# Fitting a helical minibinder to a Fis family regulator

A binder at this site must cover leucine, valine and aromatic side chains interspersed with charged residues. Burying hydrocarbon is generally favorable, but stripping water from a neighboring charge is costly unless a polar partner replaces it. The target is a Fis family transcriptional regulator from Burkholderiaceae, and the binder has 65 residues in three helices. All structures and binding outcomes here are computed, and none has been measured.

Target sequence: MSRTLPFQRTPQATRARLTKAQLLPIPRAVADELALAAHVSLATLRAGAADIAPAQHITEAMLLAKFLAEAGHGDFAHEELLLADQTMAAVFDAGRASGTWSLPPDGFDRLAAIVSLYDHQLRRATLGALSVASERLERFKSGEPYQPVHARKSAPL

Starting binder: MLERAERRLERIIDDLPPEVKAILRQVIRHMGGYFGKPMSEDEFIERKRRYRREVFDDDDRRRRR

In silico complex, binder last:
């Protein structure tokens, strides 16, 4: 680990360390836990979930996978994302109608493909890429419109 | 299940270097439906329907060159 300057103000040194950390891979144990949570959520939907939480978790994983792919970490076929989105729409419709949040026919295979890509992305992406993707997820949850990569301001990271 | 994953992940993150921990804590905050309290059902479904037209629809791509 090389240092550029021996004398430097604390805020600039902190910023340099944070920038460097963003280039590191996601810690293996963290990537494993995130992937496991997605797999468990999918299994819960397969069995029929009692509340919306597994469906929200899978939707969040789908959005993170989309944002990671846009950042260059793996690729979705656009059709795969559309099929997964249609599957989740059916899950939400079922849950609201019956109180059981369950998969339609072929839904497991469609979502499993997305969860597998997400799992793979987590093993290859940087911390910085994950951080940016998670910020975009937060904007989705805040109701903000989709913003392309060339947004005026950098993501706060 | 999910509660156990949350506790395990928090322990893993706590032991990491400060700059890595700061990044991951922010990520965990943003994944609130996964690690925290879910958003209300009506609000989440409405957000997903709106976002579908903007994120998953090819019409948003026609502005690219």
């Amino acid at each position: 680990m090389s240092r550029t300057l021996p004398f430097q103000r604390t805020p600039q040194a902190t910023r340099a360390r944070l920038t460097k950390a963003q280039l590191l891979p996601i810690p293996r144990a963290v990537a494993d836990e995130l992937a496991l949570a997605a797999h468990v959520s999918l299994a819960t939907l397969r069995a029929g979930a009692a509340d919306i939480a597994p469906a929200q978790h899978i939707t969040e994983a789908m959005l993170l996978a989309k944002f990671l792919a846009e950042a260059g970490h793996g690729d979705f076929a656009h059709e795969e994302l559309l099929l997964a989105d249609q599957t989740m729409a059916a899950v939400f419709d079922a849950g609201r109608a019956s109180g059981t949040w369950s998969l339609p026919p072929d839904g497991f295979d469609r979502l499993a493909a997305i969860v597998s890509l997400y799992d793979h992305q987590l093993r290859r992406a940087t911390l910085g890429a994950l951080s940016v993707a998670s910020e975009r997820l937060e904007r989705f949850k805040s109701g903000e419109p989709y913003q392309p990569v060339h947004a005026r301001k950098s993501a706060p990271l | 299940m999910l509660e156990r994953a949350e506790r395990r992940l928090e322990r893993i993150i706590d032991d990491l270097p400060p700059e890595v921990k700061a990044i991951l804590r922010q990520v965990i905050r943003h994944m609130g439906g996964y690690f925290g309290k879910p958003m209300s059902e009506d609000e989440f479904i409405e957000r997903k329907r709106r976002y579908r037209r903007e994120v998953f629809d090819d019409d948003d791509r026609r502005r690219r060159r």

Each design makes several substitutions in the incumbent, the best binder so far. They carry forward only if that design becomes the incumbent.

## The connecting loop and its flanking helices

Following p.Leu2Met, p.Glu19Asn, p.Tyr34Ile and p.Asp58Glu, how does the design compare with the starting binder?

Prediction: It binds comparably. In the binder's loop, Ile34 keeps tyrosine's contact with target His57 but loses Ala37 and a backbone hydrogen bond to Glu60. Met2 leaves target His57, Asn19 shifts from target Arg17 and Leu18 to Ala21, and position 58 stays unengaged. The lost contacts appear dispensable.

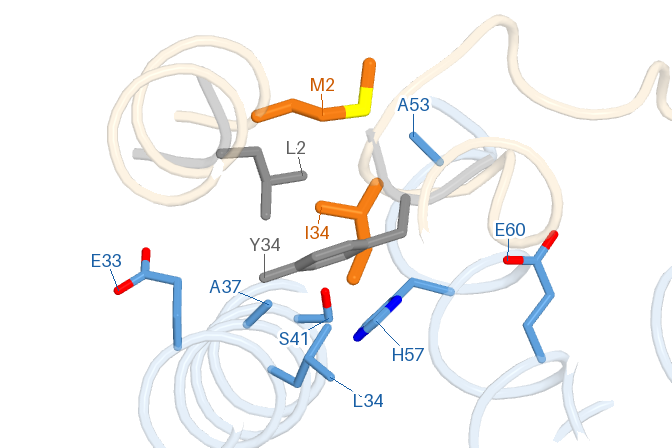
p.Tyr34Ile and p.Leu2Met near target Ala37, His57 and Glu60, with old side chains gray, new ones orange and target residues blue. Throughout, dashed lines are the polar contacts of just the one model drawn; only those that persist from model to model count as bonds in the text.

May I ask whether p.His30Arg, p.Tyr34Ile, p.Phe56Pro and p.Asp58Glu are bad news for binding?

Prediction: No, neither good nor bad. Arg30, in the binder's second helix, adds salt bridges to target Glu135 and Glu138. However, Pro56 abandons target Leu63, Leu81 and Asp85, Glu58 approaches the like-charged target Glu70, and Ile34 again sheds contacts. Gains and losses may cancel.

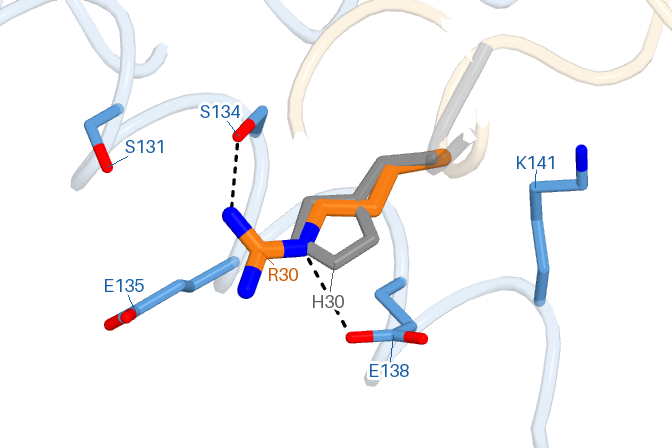
p.His30Arg beside target Ser134, Glu135 and Glu138.

Does the design with p.Ile45Ser, p.Tyr51His and p.Phe56Leu bind less well than the incumbent?

Prediction: No, just as well. Along the third helix, Ser45 trades packing against target Phe92 and Arg96 for a hydrogen bond to that arginine. His51 keeps only Phe140 from a hydrophobic target patch that includes Leu63, Phe67 and Tyr146, and Leu56 merely grazes target Leu82. The contacts do not explain this tolerance.

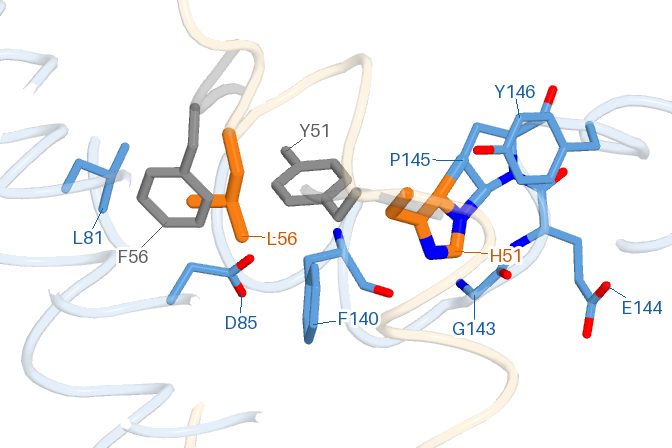
p.Tyr51His and p.Phe56Leu with target Leu81, Asp85, Phe140 and Tyr146.

Would p.Gln26Lys, p.Tyr34Leu and p.Glu41Val leave the binder holding the target any differently?

Prediction: No, essentially no differently. Lys26 gains a hydrogen bond to target Ser131 and a salt bridge to Glu135, while Leu34 loses the backbone bond to target Glu60. Val41 rests against target Ile52 and Trp101 as glutamate does, suggesting that this contact needs no charge.

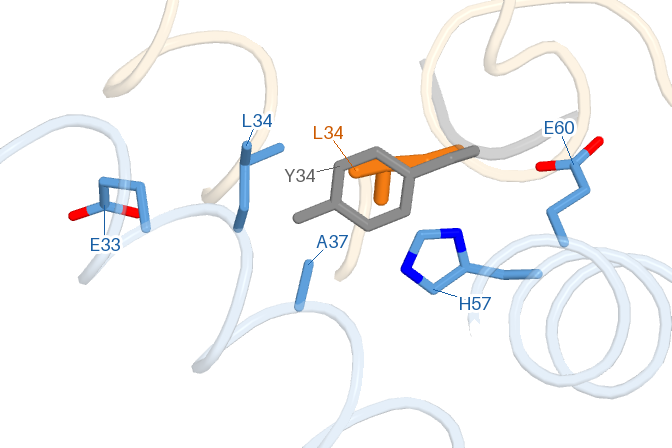
p.Tyr34Leu near target Ala37, His57 and Glu60.

Thinking about p.Arg29Gly, p.Phe44Met and p.Asp57Ala. Worth it?

Prediction: Not for binding; no change is expected. Met44 keeps the ring's contacts with target Gln56, Thr59 and Phe92, exchanging Phe140 for Ile52, so a long, flexible hydrophobic chain seems an adequate replacement. Binder positions 29 and 57 have only glancing contacts to lose.

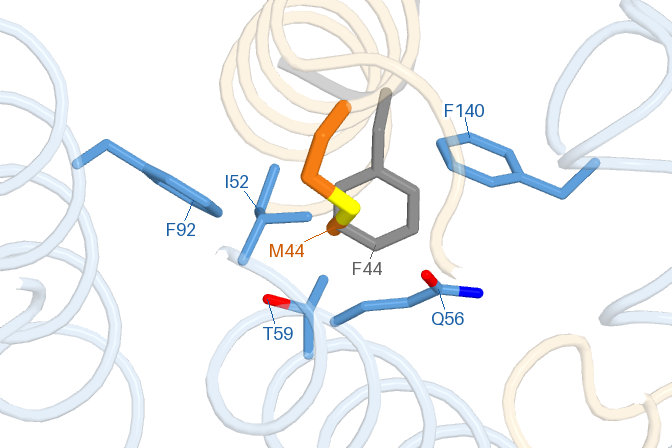
p.Phe44Met among target Ile52, Gln56, Thr59, Phe92 and Phe140.

## The helical faces and their polar borders

Would ordering p.Gln26Phe, p.His30Tyr, p.Glu41Phe and p.Phe56Val give me a better binder?

Prediction: No, a worse one. Tyr30 preserves histidine's packing but loses its hydrogen bonds to target Ser134 and Lys141. Phe41 exchanges target Trp101 for Phe92 and Arg96, while Phe26 and Val56 find no lasting partner. The losses may add up, but no single substitution can be blamed.

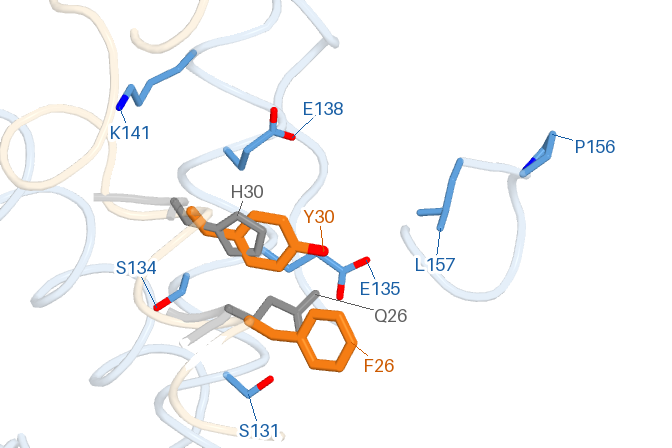
p.His30Tyr and p.Gln26Phe near target Ser131, Ser134, Glu135 and Glu138.

After p.Ala5Phe, p.Asp42Glu, p.Tyr51Ser and p.Arg52Asn, how does the design compare with the incumbent?

Prediction: It binds comparably. In the first helix, Phe5 reaches target Leu36, Ala37 and Val40, a nonpolar surface that alanine misses. That may offset losses in the third helix, where Ser51 retains only target Phe140, and Glu42 and Asn52 give up salt bridges to target Arg96 and Asp85, respectively.

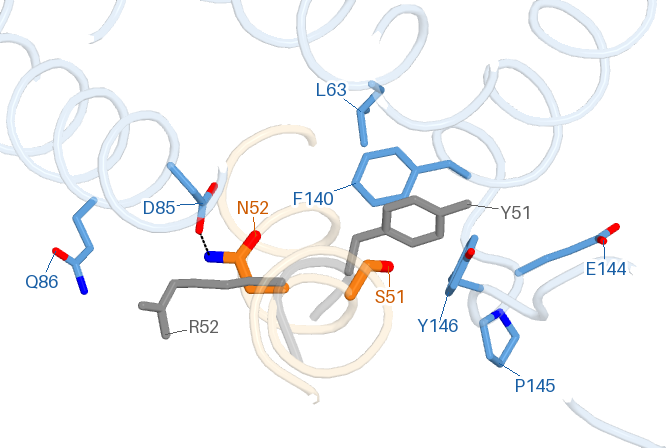
p.Tyr51Ser and p.Arg52Asn with target Leu63, Asp85, Phe140 and Tyr146.

If you don't mind my asking, are p.Glu19Gln, p.Leu24Gly and p.Phe44Val bad news for binding?

Prediction: Yes, very bad news. The binder cannot be placed reliably, so its new contacts are unknown. In the incumbent, Leu24 covers target Pro27, Val30 and Leu127, and Phe44 lies against target Phe92 and Phe140. Glycine removes a side chain and destabilizes helices, while valine has little reach. Either could plausibly undo an anchor, though neither is tested alone.

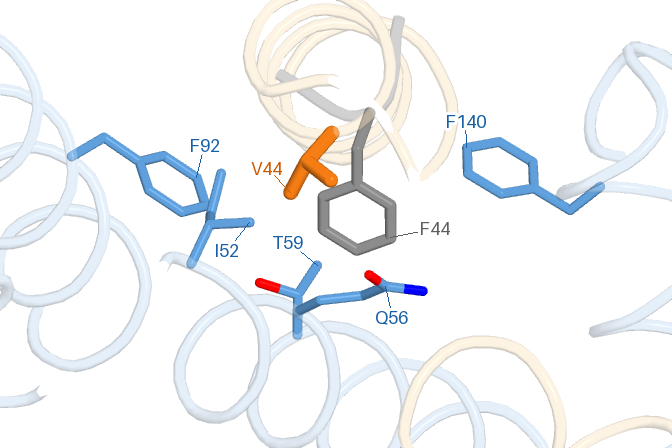
p.Phe44Val with target Gln56, Thr59, Phe92 and Phe140.

Does the design with p.Ala5Ile, p.His30Arg, p.Tyr51Phe and p.Arg52Lys bind less well than the incumbent?

Prediction: No, it binds better and becomes the incumbent, carrying all four substitutions forward. Ile5 lies against target Glu33, Leu36 and Ala37, where alanine hardly reaches. Arg30 pairs with target Glu135 and Glu138, and binder Arg29 also engages the latter. Phe51 and Lys52 make less contact than their predecessors. Added packing and charge pairing probably help together, since Arg30 brings no net gain in its earlier combination.

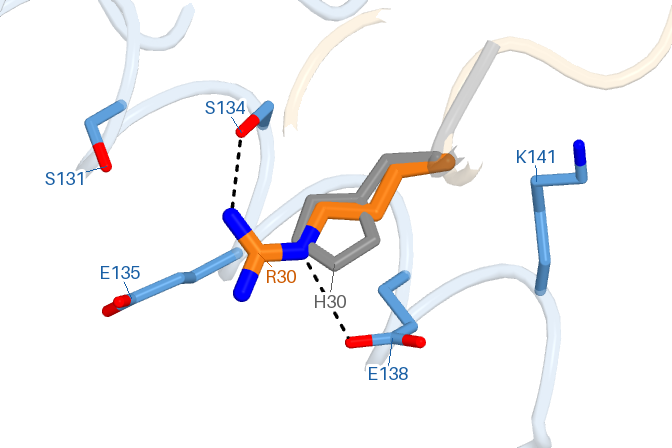
p.His30Arg facing target Ser134, Glu135, Glu138 and Lys141.

## Around the target's last helix and tail

Would p.Leu2Met, p.Val27Ile and p.Pro38Leu make this incumbent bind any differently?

Prediction: No, essentially no differently. Ile27 covers the same target residues as valine: Leu130, Ser131 and Ser134. Leu38 adds loop packing against target Ala53 and Gln56, while Met2 loses target His57.

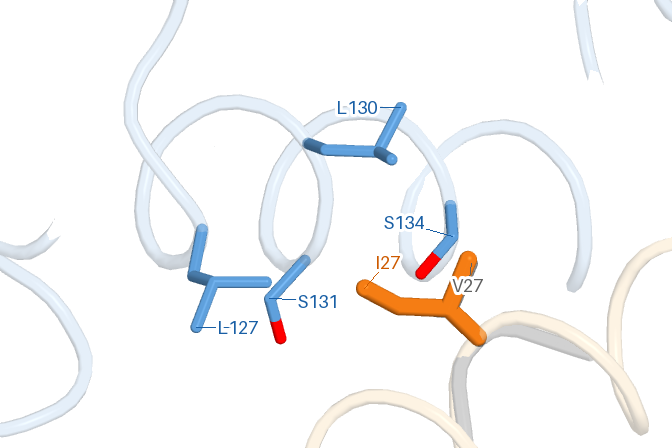
p.Val27Ile against target Leu127, Leu130, Ser131 and Ser134.

Considering p.Glu19Phe, p.Leu24Met, p.Gly32Arg and p.Arg47Trp. Worth it?

Prediction: Not for binding, which should stay level. Trp47 spreads onto target Thr59, Glu60 and Leu63 but forfeits a hydrogen bond to the target's Lys141 backbone. Arg32 brings positive charge near that lysine, and Phe19 loses a salt bridge to target Arg17. Met24 still covers target Val30 and Leu127, apparently preserving leucine's role.

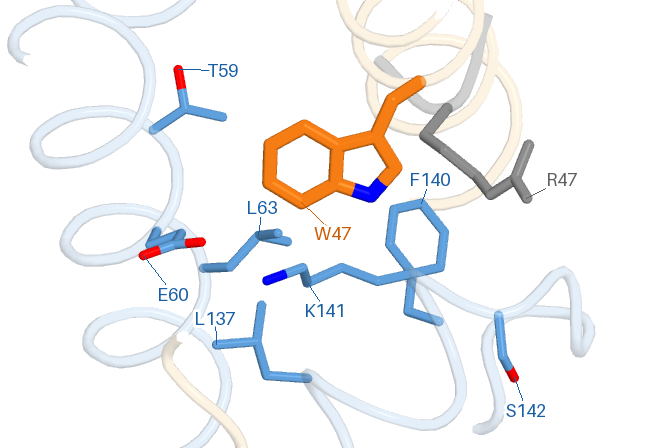
p.Arg47Trp among target Thr59, Glu60, Leu63, Phe140 and Lys141.

Would ordering p.Leu2Met, p.Val27Ile and p.Glu41Val get me a better binder than the incumbent?

Prediction: No, an equivalent one. Met2 and Ile27 behave as before. Val41 stays against target Ile52 and Trp101 without glutamate's salt bridge to Arg96, again suggesting that charge is optional here.

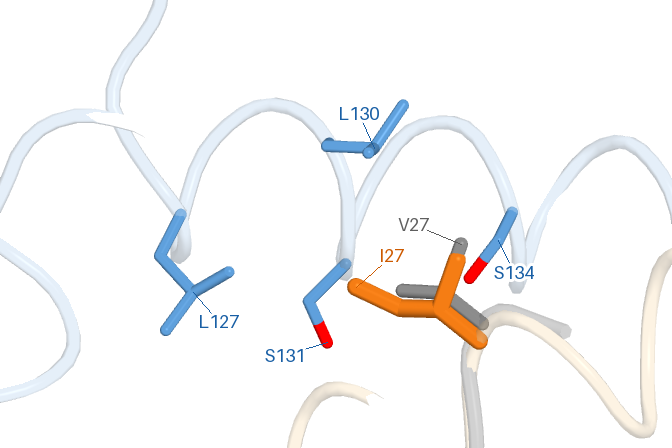
p.Val27Ile beside target Leu130, Ser131 and Ser134.

Following p.Val27Ile, p.Arg29Glu, p.Arg50Gln and p.Glu54Asp, how does binding compare with the incumbent's?

Prediction: It is comparable. Glu29 loses the salt bridge to target Glu138, and Gln50 the hydrogen bond to target Gly143. The shorter Asp54 still bonds to the backbone of target Tyr146, and binder Glu19 gains a salt bridge to target Arg9, perhaps compensating.

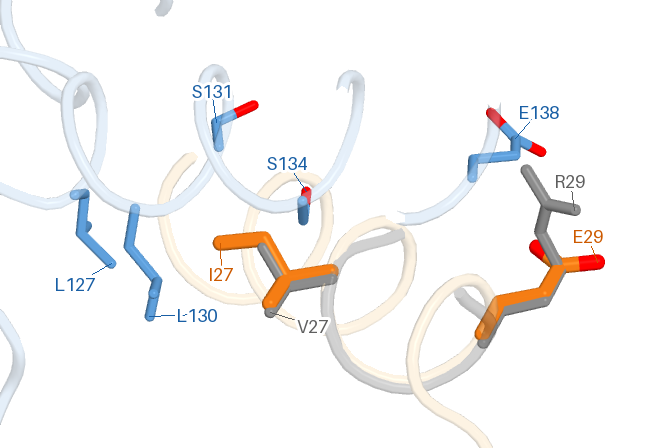
p.Val27Ile and p.Arg29Glu near target Leu130, Ser134 and Glu138.

Might I ask whether p.Val27Ser, p.Arg30Tyr, p.Arg47Met and p.Arg50Met are bad news for binding?

Prediction: No, neither good nor bad. Tyr30 keeps arginine's packing without its salt bridges, and the methionines touch target Phe140 and Tyr146 but lose hydrogen bonds to the target backbone. Ser27 supplies a hydrogen bond to target Ser134, which might explain why tyrosine is tolerated in this combination.

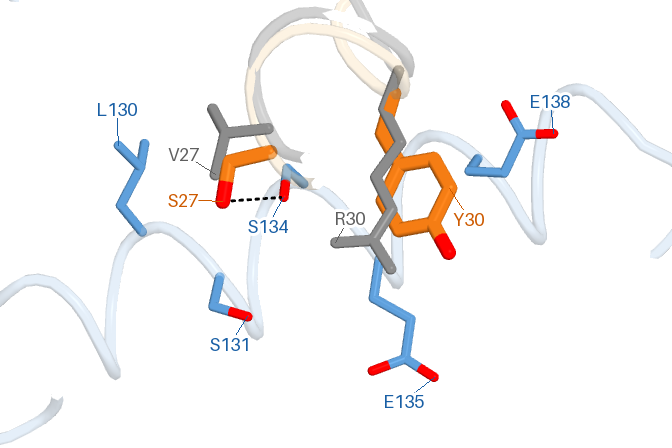
p.Arg30Tyr and p.Val27Ser with target Leu130, Ser134, Glu135 and Glu138.

## The surface around target Asp85

Does the design with p.Arg8Glu, p.Arg50Val, p.Phe51Leu and p.Phe56Gly bind less well than the incumbent?

Prediction: No, just as well. Glu8 turns a salt bridge with target Glu33 into a meeting of like charges, and Gly56 vacates target Leu81, Leu82 and Asp85. Val50 now touches target Pro145, and Leu51 trades target Leu63 for Asp85 and Tyr146. These contacts only partly explain the unchanged outcome.

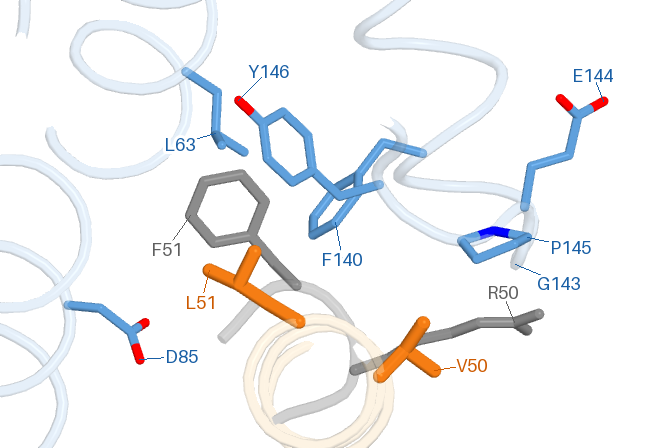
p.Phe51Leu and p.Arg50Val near target Asp85, Phe140, Pro145 and Tyr146.

Would p.Val27Ile, p.Lys48Tyr and p.Asp60Tyr leave the design binding any differently from the incumbent?

Prediction: Yes, more strongly, and all three substitutions carry forward. Binder Lys48 touches target Phe92 and forms a salt bridge with Asp85. Tyr48 keeps that acid partnered through a hydrogen bond while its ring fits against target Thr59, Met62, Phe92 and Phe140. Binder Ile45 also gains packing. Since Ile27 repeats valine's contacts and Tyr60 has no stable partner, Tyr48 is the likeliest contributor, though no design isolates it.

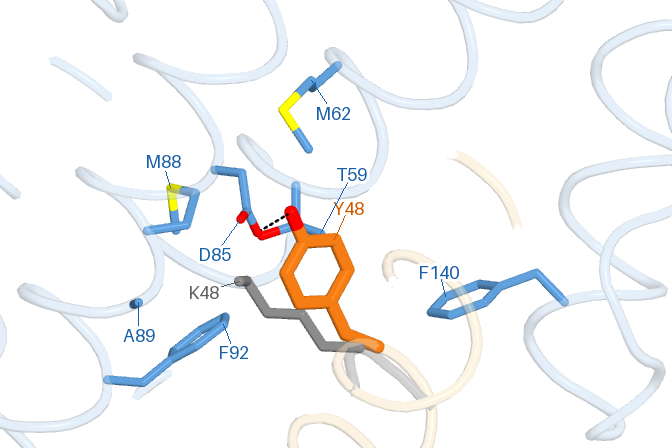
p.Lys48Tyr among target Thr59, Met62, Asp85, Phe92 and Phe140.

## The whole interface

The best design overall combines p.Ala5Ile, p.Val27Ile, p.His30Arg, p.Lys48Tyr, p.Tyr51Phe, p.Arg52Lys and p.Asp60Tyr. Its interface is confidently modelled, and it is predicted to bind far better than the starting binder.

Final sequence: MLERIERRLERIIDDLPPEVKAILRQIIRRMGGYFGKPMSEDEFIERYRRFKREVFDDDYRRRRR

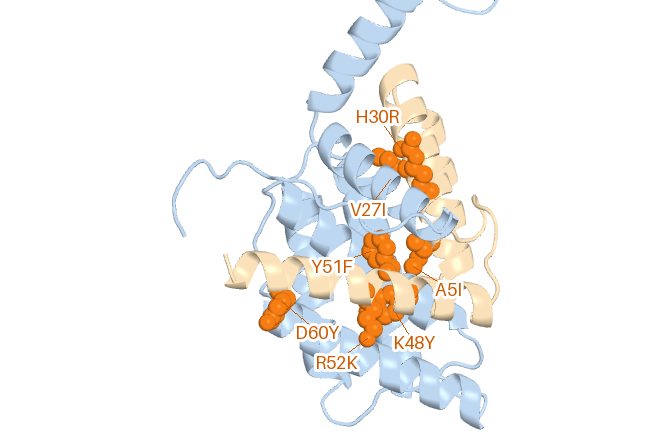
The final complex, with the target pale blue, the binder pale orange and side chains that differ from the start as orange spheres.

The predictions favor hydrophobic contact from all three binder helices: isoleucine at position 5 against target Leu36 and Ala37, leucine or methionine at 24 against target Val30 and Leu127, and phenylalanine or methionine at 44 against target Thr59 and Phe92. Beside the target's acids, they favor side chains that both pack and offer a polar partner: arginine at 30 for target Glu135 and Glu138, and tyrosine at 48 for target Asp85 and the neighboring aromatics. Each preference is inferred from combined substitutions.

Binder positions 34, 41, 51 and 56 accept varied side chains in designs with unchanged predicted binding, so a contact alone does not mark an anchor. The predictions argue most strongly against shrinking positions 24 and 44 together, and more tentatively against removing the hydrogen bonds at position 30 without compensation.